# Editing a minibinder against ribosomal protein bL9

The target was large ribosomal subunit protein bL9 from Bacteria candidate phyla.

Target sequence: MKLILTKDVQELGKEGETIEVKDGYARNWLIPQGFACIYNKTNLKIYEERKKVAERKLTKEKSKAETVKSRIESLSITVPMEAGENNRLFGSVSPGLISEALKREGYKIDHKFIIIDEPVKELGVYTVKICLHPDVYANLKVWVVSKEEI

Starting binder sequence: GLSRIARVRRVSVTVDGVTKRAQIMEQADGKTYYAYARFDESAIKLSEDELAARSRDVFREEAVGGRPDADIVVQVNRSEAEKHYDVRATIEVP

In silico complex, binder last:
Amino acid sequence: MKLILTKDVQELGKEGETIEVKDGYARNWLIPQGFACIYNKTNLKIYEERKKVAERKLTKEKSKAETVKSRIESLSITVPMEAGENNRLFGSVSPGLISEALKREGYKIDHKFIIIDEPVKELGVYTVKICLHPDVYANLKVWVVSKEEI
Amino acid sequence: GLSRIARVRRVSVTVDGVTKRAQIMEQADGKTYYAYARFDESAIKLSEDELAARSRDVFREEAVGGRPDADIVVQVNRSEAEKHYDVRATIEVP
Repeated sequence: MKLILTKDVQELGKEGETIEVKDGYARNWLIPQGFACIYNKTNLKIYEERKKVAERKLTKEKSKAETVKSRIESLSITVPMEAGENNRLFGSVSPGLISEALKREGYKIDHKFIIIDEPVKELGVYTVKICLHPDVYANLKVWVVSKEEI
Repeated sequence: GLSRIARVRRVSVTVDGVTKRAQIMEQADGKTYYAYARFDESAIKLSEDELAARSRDVFREEAVGGRPDADIVVQVNRSEAEKHYDVRATIEVP
């Protein structure tokens, strides 16, 4: 029986490949589990249209993320922190603090997409990474400044 | 050179008749300085461009003693929500 794979299946092939297998394997396992559909003109057309829609969606999402990247990379944010002697912070700059500062600038970015490569333990100006898309990362300038004295 | 901040100074700066405490962060290499000040929007009559130009002159004086060969880039950002200007300067000396 000739099938179109609708998901990657180890030892059979990748999504979109045409394979030939024994009828029992197709009817009793691959098709019911949603890993493949019967190879025919109708199913091939349906699969190709779904693939085109998915590709257009991914390209559109990446383009939107690149626009946001440009705006973020022209931005600087300020994170006021309590610091002690030698400019050392009492706490640490978390992705959550950066997420809240971005929200004040009009950007809703979940803290889990904010990547701090090295711990921020002192006052200074740092670059952090923001994952806007699997293929799009923005560099954000973060100014870690001292809070006003009491 | 080193990228760490070696020293932070707090200085009083006056722009448009408004006096605020600025922070000047000095990198360990002695070549890069970061200056930051915040002004209440209601107290500033200058345009954003004028505020940047006046802040550049003040930060040149306070960070590097008026050194004319310093390269200074000033960014002024207005917080609509909190009604203030954040003024950030990156200062590099040869």

All structures and outcomes here are computed predictions, and none has been measured in the laboratory.

## Trial 1: methionine 25 to leucine, tyrosine 34 to phenylalanine

The starting design served as the first baseline. Its Met25 lay against target Gly124 and Trp143, and Tyr34, on the next strand, against target Val125 and Trp143. With leucine and phenylalanine in their places, computed binding held steady, and neither edit was kept.

Leu25 exchanged Trp143 for target Leu123, while Phe34 preserved the tyrosine's contacts, suggesting that the ring mattered more than its hydroxyl.

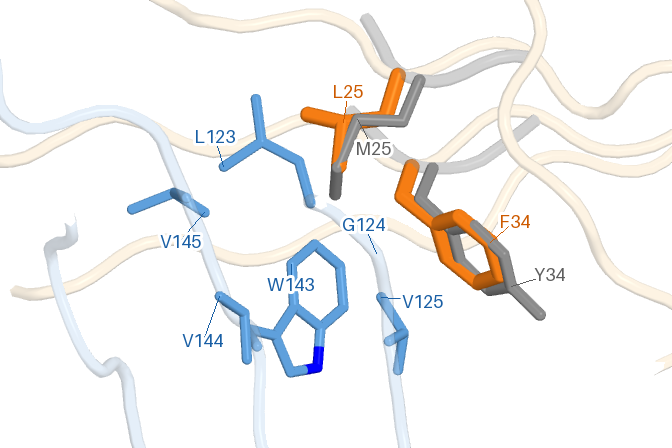
Methionine 25 to leucine and tyrosine 34 to phenylalanine near target Leu123, Gly124, Val125 and Trp143, with old side chains gray, new ones orange and target residues blue. Throughout, dashed lines are the polar contacts of just the one model drawn; the description keeps to bonds found in a majority of the models.

## Trial 2: arginine 10 to serine, arginine 88 to valine

Both arginines sat on binder strands. Arg10 hydrogen-bonded to target Ser146 and formed a salt bridge with Glu149. Arg88 rested against target Ser76, Ile77 and Trp143, hydrogen-bonding to Thr78 and the Ser76 backbone. Shortening both left predicted affinity about the same, and the baseline stood.

Ser10 bonded to the backbone of target Ile150, and Val88 retained only Trp143. Binder Asn77 and Asp86 took over the hydrogen bonds to Ser76 and Thr78, which may have offset the losses.

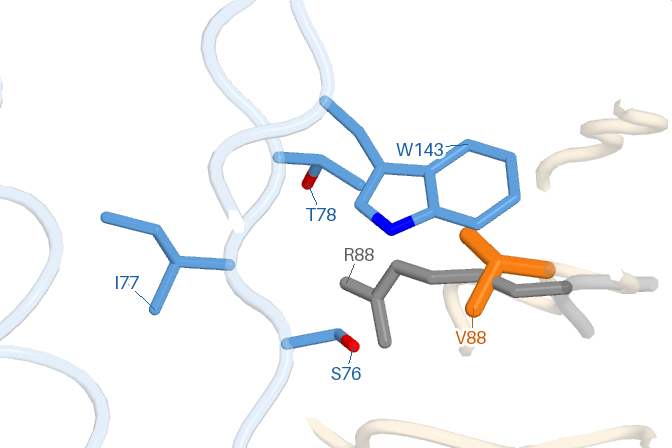
Arginine 88 to valine, with target Ser76, Ile77, Thr78 and Trp143.

## Trial 3: valine 8 to threonine, alanine 89 to tyrosine

On the binder's first strand, Val8 touched target Asn87, while Ala89, on the fifth, only grazed target Trp143. Computed binding went down with these edits, so they were dropped.

Thr8 merely brushed Asn87 and Leu123 of the target, and Tyr89 engaged Trp143 no better than alanine had. Binder Arg4 also lost its salt bridge to target Glu122. A polar hydroxyl may have suited position 8 poorly, although the edits were not tested separately.

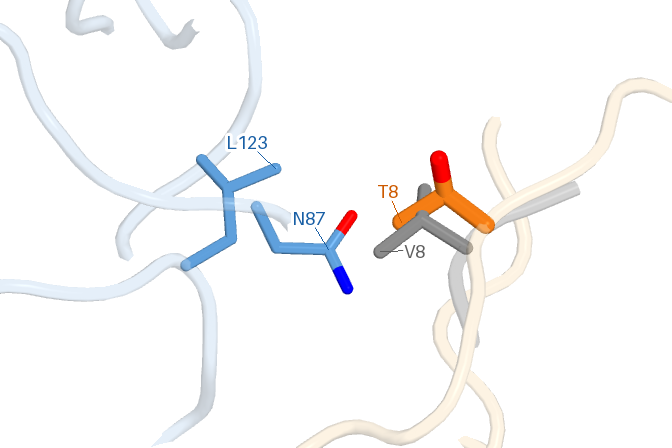
Valine 8 to threonine, with target Asn87 and Leu123.

## Trial 4: tyrosine 36 to histidine, glutamate 82 to tyrosine

Tyr36, on the binder's third strand, covered target Thr78, Trp143 and Val145. The loop residue Glu82 had only slight contact with target Arg104. Together, the edits were expected to reduce affinity and were set aside.

Tyr82 settled against Arg104, but His36 missed Val145, and binder Met25 lost Trp143. The smaller, more polar histidine ring plausibly covered this hydrophobic patch less well.

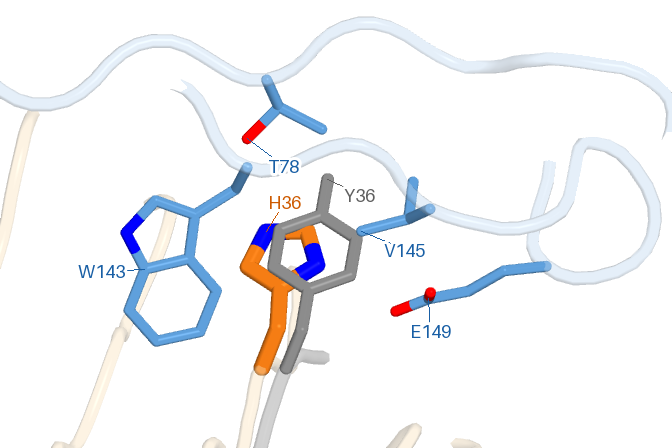
Tyrosine 36 to histidine, with target Thr78, Trp143 and Val145.

## Trial 5: glutamine 23 to tyrosine, methionine 25 to leucine

Gln23, on the binder's second strand, lay against target Ser146 and hydrogen-bonded to its backbone. Nearby, Met25 touched target Gly124 and Trp143. Computed binding fell sharply, and the baseline remained.

Tyr23 kept the hydrogen bond and added target Leu123, Val145 and Glu149. Leu25 held only Gly124, and binder Arg4 lost its salt bridge. Since leucine had been tolerated in trial 1, the bulky tyrosine was the likelier culprit, though its added contacts did not explain the fall.

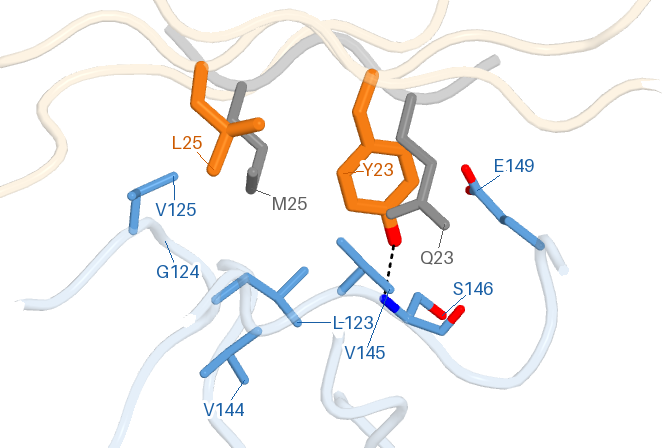
Glutamine 23 to tyrosine and methionine 25 to leucine, with target Leu123, Gly124, Val145, Ser146 and Glu149.

## Trial 6: glutamine 23 to histidine, tyrosine 36 to threonine

These edits replaced the binder's Gln23, partner of target Ser146, and its Tyr36, which spanned target Thr78, Trp143 and Val145. Predicted affinity declined, and both were discarded.

His23 preserved the bond to the Ser146 backbone and reached Val145. Thr36 touched only Trp143, and binder Arg4 again parted from target Glu122. Threonine was probably too short to replace the ring, though histidine may have shared the blame.

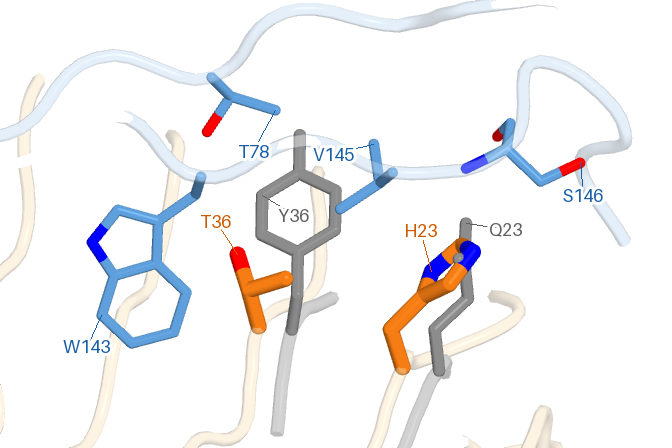
Glutamine 23 to histidine and tyrosine 36 to threonine, with target Thr78, Trp143, Val145 and Ser146.

## Trial 7: isoleucine 5 to leucine, arginine 10 to glutamine

Ile5, in the binder's opening loop, leaned on target Gly124, and Arg10 engaged target Ser146 and Glu149. This pair lowered computed binding and was not carried forward.

Leu5 added target Leu123, but neutral Gln10 lost the hydrogen bond and salt bridge and scarcely reached Glu149. Serine had been tolerated at position 10 while finding a new partner, so the cost may have come from losing polar contacts without replacing them.

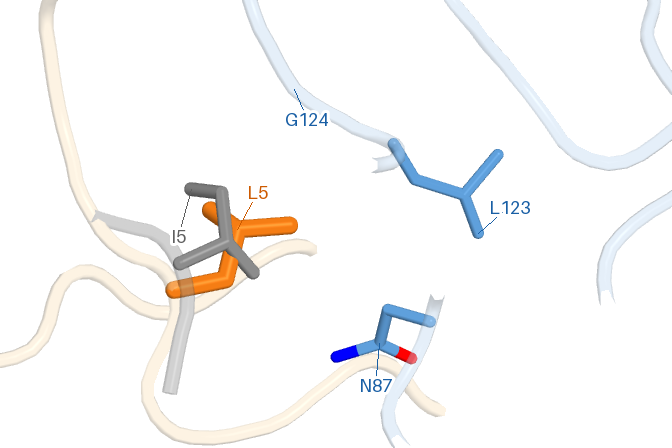
Isoleucine 5 to leucine, with target Asn87, Leu123 and Gly124.

## Trial 8: arginine 4 to isoleucine

The binder's loop residue Arg4 formed a salt bridge with target Glu122. On its own, the switch to isoleucine was expected to reduce affinity, so arginine stayed.

Ile4 found no lasting partner, and binder Arg88 slipped off target Ile77. The missing charge pair could have contributed, as could a stiff, branched side chain in this loop.

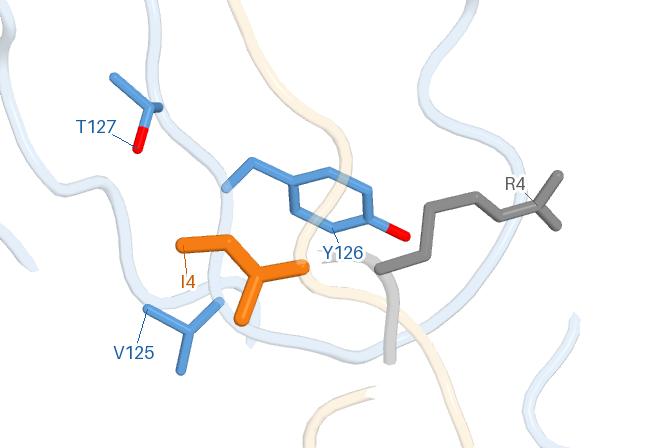
Arginine 4 to isoleucine near target Val125, Tyr126 and Thr127, with the old binder laid onto the new pose.

## Trial 9: valine 58 to alanine

Val58 sat in the binder's helix, without steady contact with the target. Computed binding was essentially unchanged by alanine, and the edit was not adopted.

Ala58 was likewise out of contact, which probably explained the lack of effect.

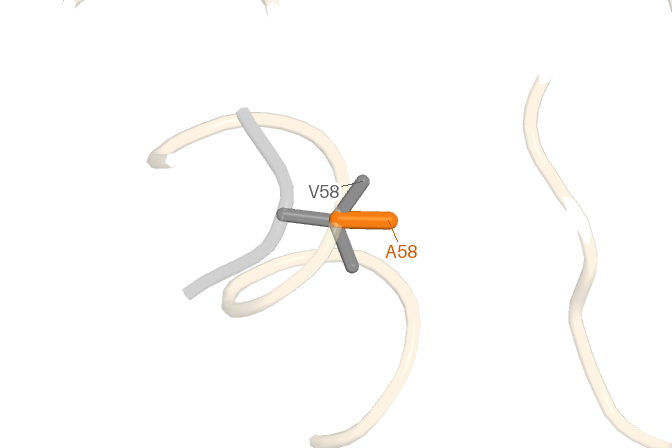
Valine 58 to alanine, with no target residue near enough to be drawn.

## Trial 10: arginine 21 to histidine, alanine 35 to isoleucine

Arg21, on the binder's second strand, paired with the charge of target Glu149, while Ala35, on the third, skimmed target Trp143. Neither a gain nor a loss in affinity was predicted, and the baseline stayed.

His21 lost touch with the target, and Ile35 remained marginal to Trp143. The salt bridge seemed dispensable, perhaps because binder Arg10 also served Glu149.

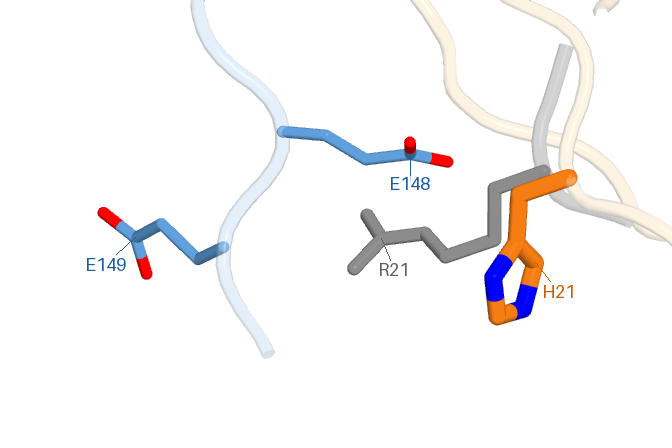
Arginine 21 to histidine, with target Glu148 and Glu149.

## Trial 11: alanine 35 to leucine, alanine 89 to methionine

Both binder alanines lay at the fringe of target Trp143. Enlarging them left computed binding level, and neither edit was retained.

Leu35 and Met89 still only grazed the tryptophan. Strand side chains alternate direction, so these probably pointed away from the face that binder residues 34, 36 and 88 presented. Elsewhere, binder Asn77 gained a hydrogen bond to target Glu105, and binder Arg4 lost its salt bridge.

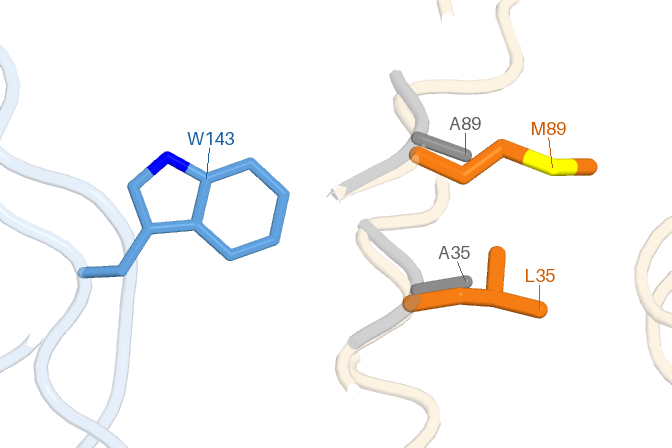
Alanine 35 to leucine and alanine 89 to methionine, with target Trp143.

## Trial 12: valine 8 to phenylalanine

The binder's Val8 rested against target Asn87. With phenylalanine as the only edit, computed binding went up, and this design became the baseline.

Phe8 kept Asn87 and extended to target Leu123, probably burying hydrophobic surface that valine had left exposed. Binder Ser3 gained a hydrogen bond to the backbone of target Val125. The gain came despite the loss of binder Arg4's salt bridge, so that pairing was evidently not essential.

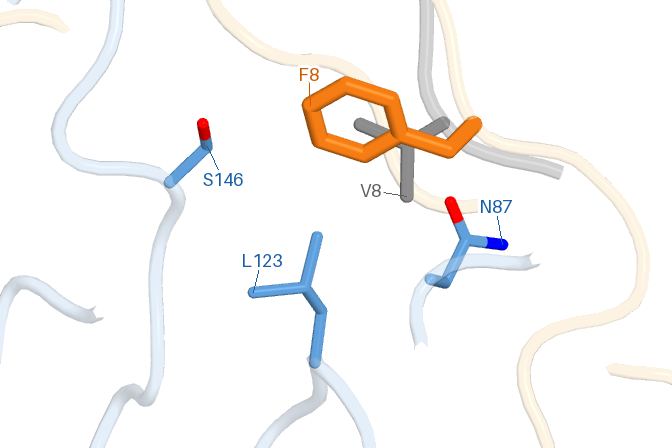
Valine 8 to phenylalanine, with target Asn87, Leu123 and Ser146.

## Trial 13: tyrosine 34 to isoleucine, tyrosine 36 to leucine

In this baseline, Tyr34 lay against target Val125 and Trp143, and Tyr36 against target Thr78, Trp143, Val145 and now Ile150. Replacing both was expected to reduce affinity severely, and the tyrosines stayed.

The variant could not be placed reliably on the target, so its contacts were unknown. Hydrophobicity alone apparently could not substitute for broad, flat rings, although the share of each edit was unresolved.

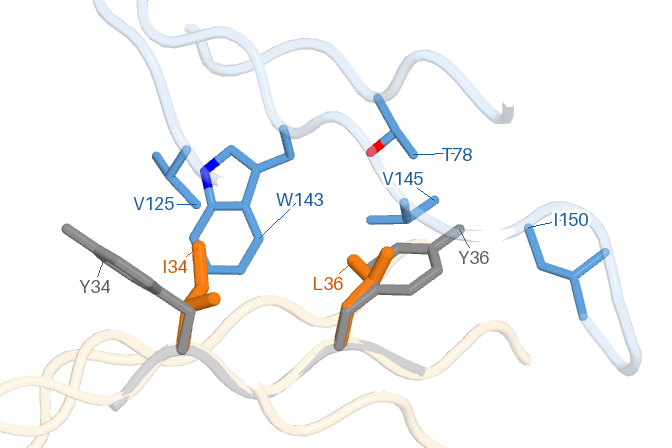
Tyrosine 34 to isoleucine and tyrosine 36 to leucine near target Thr78, Val125, Trp143, Val145 and Ile150, with the variant laid onto the earlier design's pose.

## Trial 14: leucine 2 to serine, tyrosine 36 to phenylalanine

Leu2, in the binder's opening loop, had no steady partner, whereas Tyr36 covered target Thr78, Trp143, Val145 and Ile150. The pair was expected to enhance affinity, and both edits entered the baseline.

Phe36 kept all the tyrosine's contacts, and Ser2 just brushed target Glu118. Binder Asp86 gained a hydrogen bond to Thr78, while binder Ser3 lost its bond to target Val125. Shedding a hydroxyl may have suited the largely nonpolar patch, but neither edit could be credited alone.

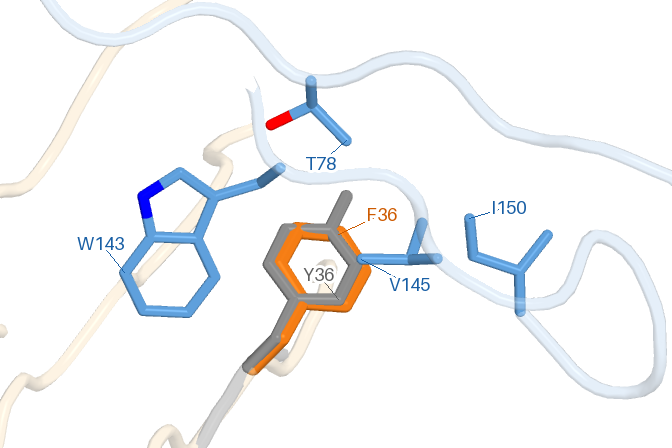
Tyrosine 36 to phenylalanine, with target Thr78, Trp143, Val145 and Ile150.

## Trial 15: isoleucine 5 to tryptophan, phenylalanine 36 to threonine

The binder's Ile5 touched target Gly124, and its Phe36 spanned target Thr78, Trp143, Val145 and Ile150. Down went computed binding, by a wide margin, and the edits were rejected.

Trp5 spread over target Glu122, Gly124 and Val125, hydrogen-bonding to Tyr126 and the Leu123 backbone. Thr36, however, retained only Trp143, and binder Arg21 lost target Glu149. As in trial 6, the missing ring was a likely cause, though the large tryptophan may also have shifted the fit.

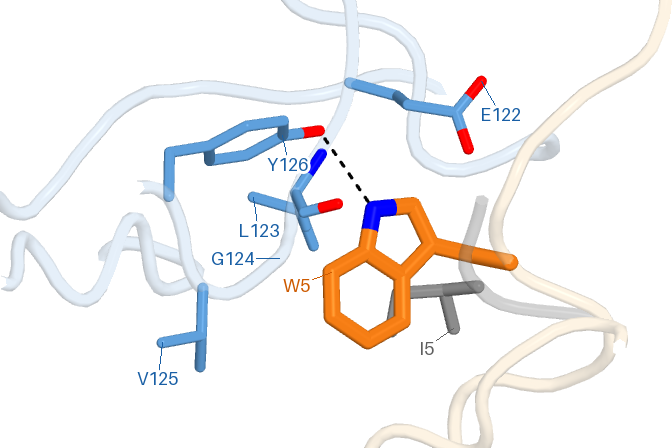
Isoleucine 5 to tryptophan, with target Glu122, Leu123, Gly124, Val125 and Tyr126.

## Trial 16: arginine 4 to methionine, arginine 88 to tyrosine

By now, binder Arg4 only grazed target Glu122. Arg88 lay against target Ser76 and Trp143 and hydrogen-bonded to Thr78 and the Ser76 backbone. Computed binding rose, and both edits were carried forward.

Met4 made no steady contact. Tyr88 gave up the backbone bond but kept the other contacts, while binder Ser3 and Ile5 gained packing around target Leu123, Gly124 and Tyr126. Arg4 probably had little left to lose, and tyrosine may have offered a firmer surface than flexible arginine, but the two effects were not separated.

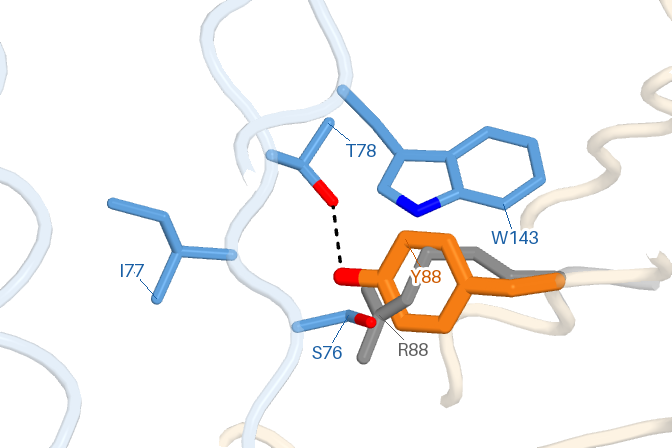
Arginine 88 to tyrosine, with target Ser76, Ile77, Thr78 and Trp143.

## The final design

The design from trial 16 was the best overall, with a confidently modelled interface and far stronger predicted binding than the start. It carried Ser2, Met4, Phe8, Phe36 and Tyr88.

Final binder sequence: GSSMIARFRRVSVTVDGVTKRAQIMEQADGKTYYAFARFDESAIKLSEDELAARSRDVFREEAVGGRPDADIVVQVNRSEAEKHYDVYATIEVP

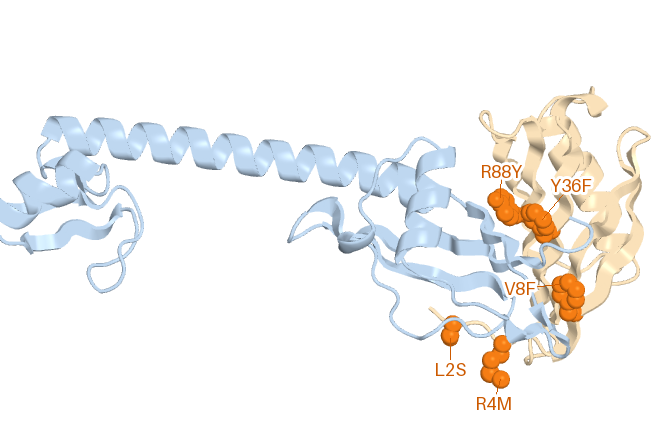
The final complex, with the target pale blue, the binder pale orange and side chains that differ from the start as orange spheres.

## What this target wants from a binder

The predictions favored aromatic rings around target Trp143. Binder position 34 accepted tyrosine or phenylalanine, and position 36 did best in designs with phenylalanine, which also covered target Thr78, Val145 and Ile150. Tyrosine at 88 combined packing with a hydrogen bond to Thr78. The clearest single gain came from phenylalanine at binder position 8, against target Asn87 and Leu123, beside the stretch that binder Ile5 and Met25 covered.

At the polar edge, the models favored keeping binder Gln23 against the backbone of target Ser146, and a residue at position 10 that made polar contacts, such as arginine near target Glu148 and Glu149. Salt bridges from binder positions 4 and 21 appeared optional.

The predictions argued against smaller or nonaromatic residues at binder position 36, rings at 23 and isoleucine at 4, though only the last was tested alone. Extra bulk at 35 and 89 brought no computed benefit, and added contacts elsewhere did not rescue designs that gave up the ring at 36.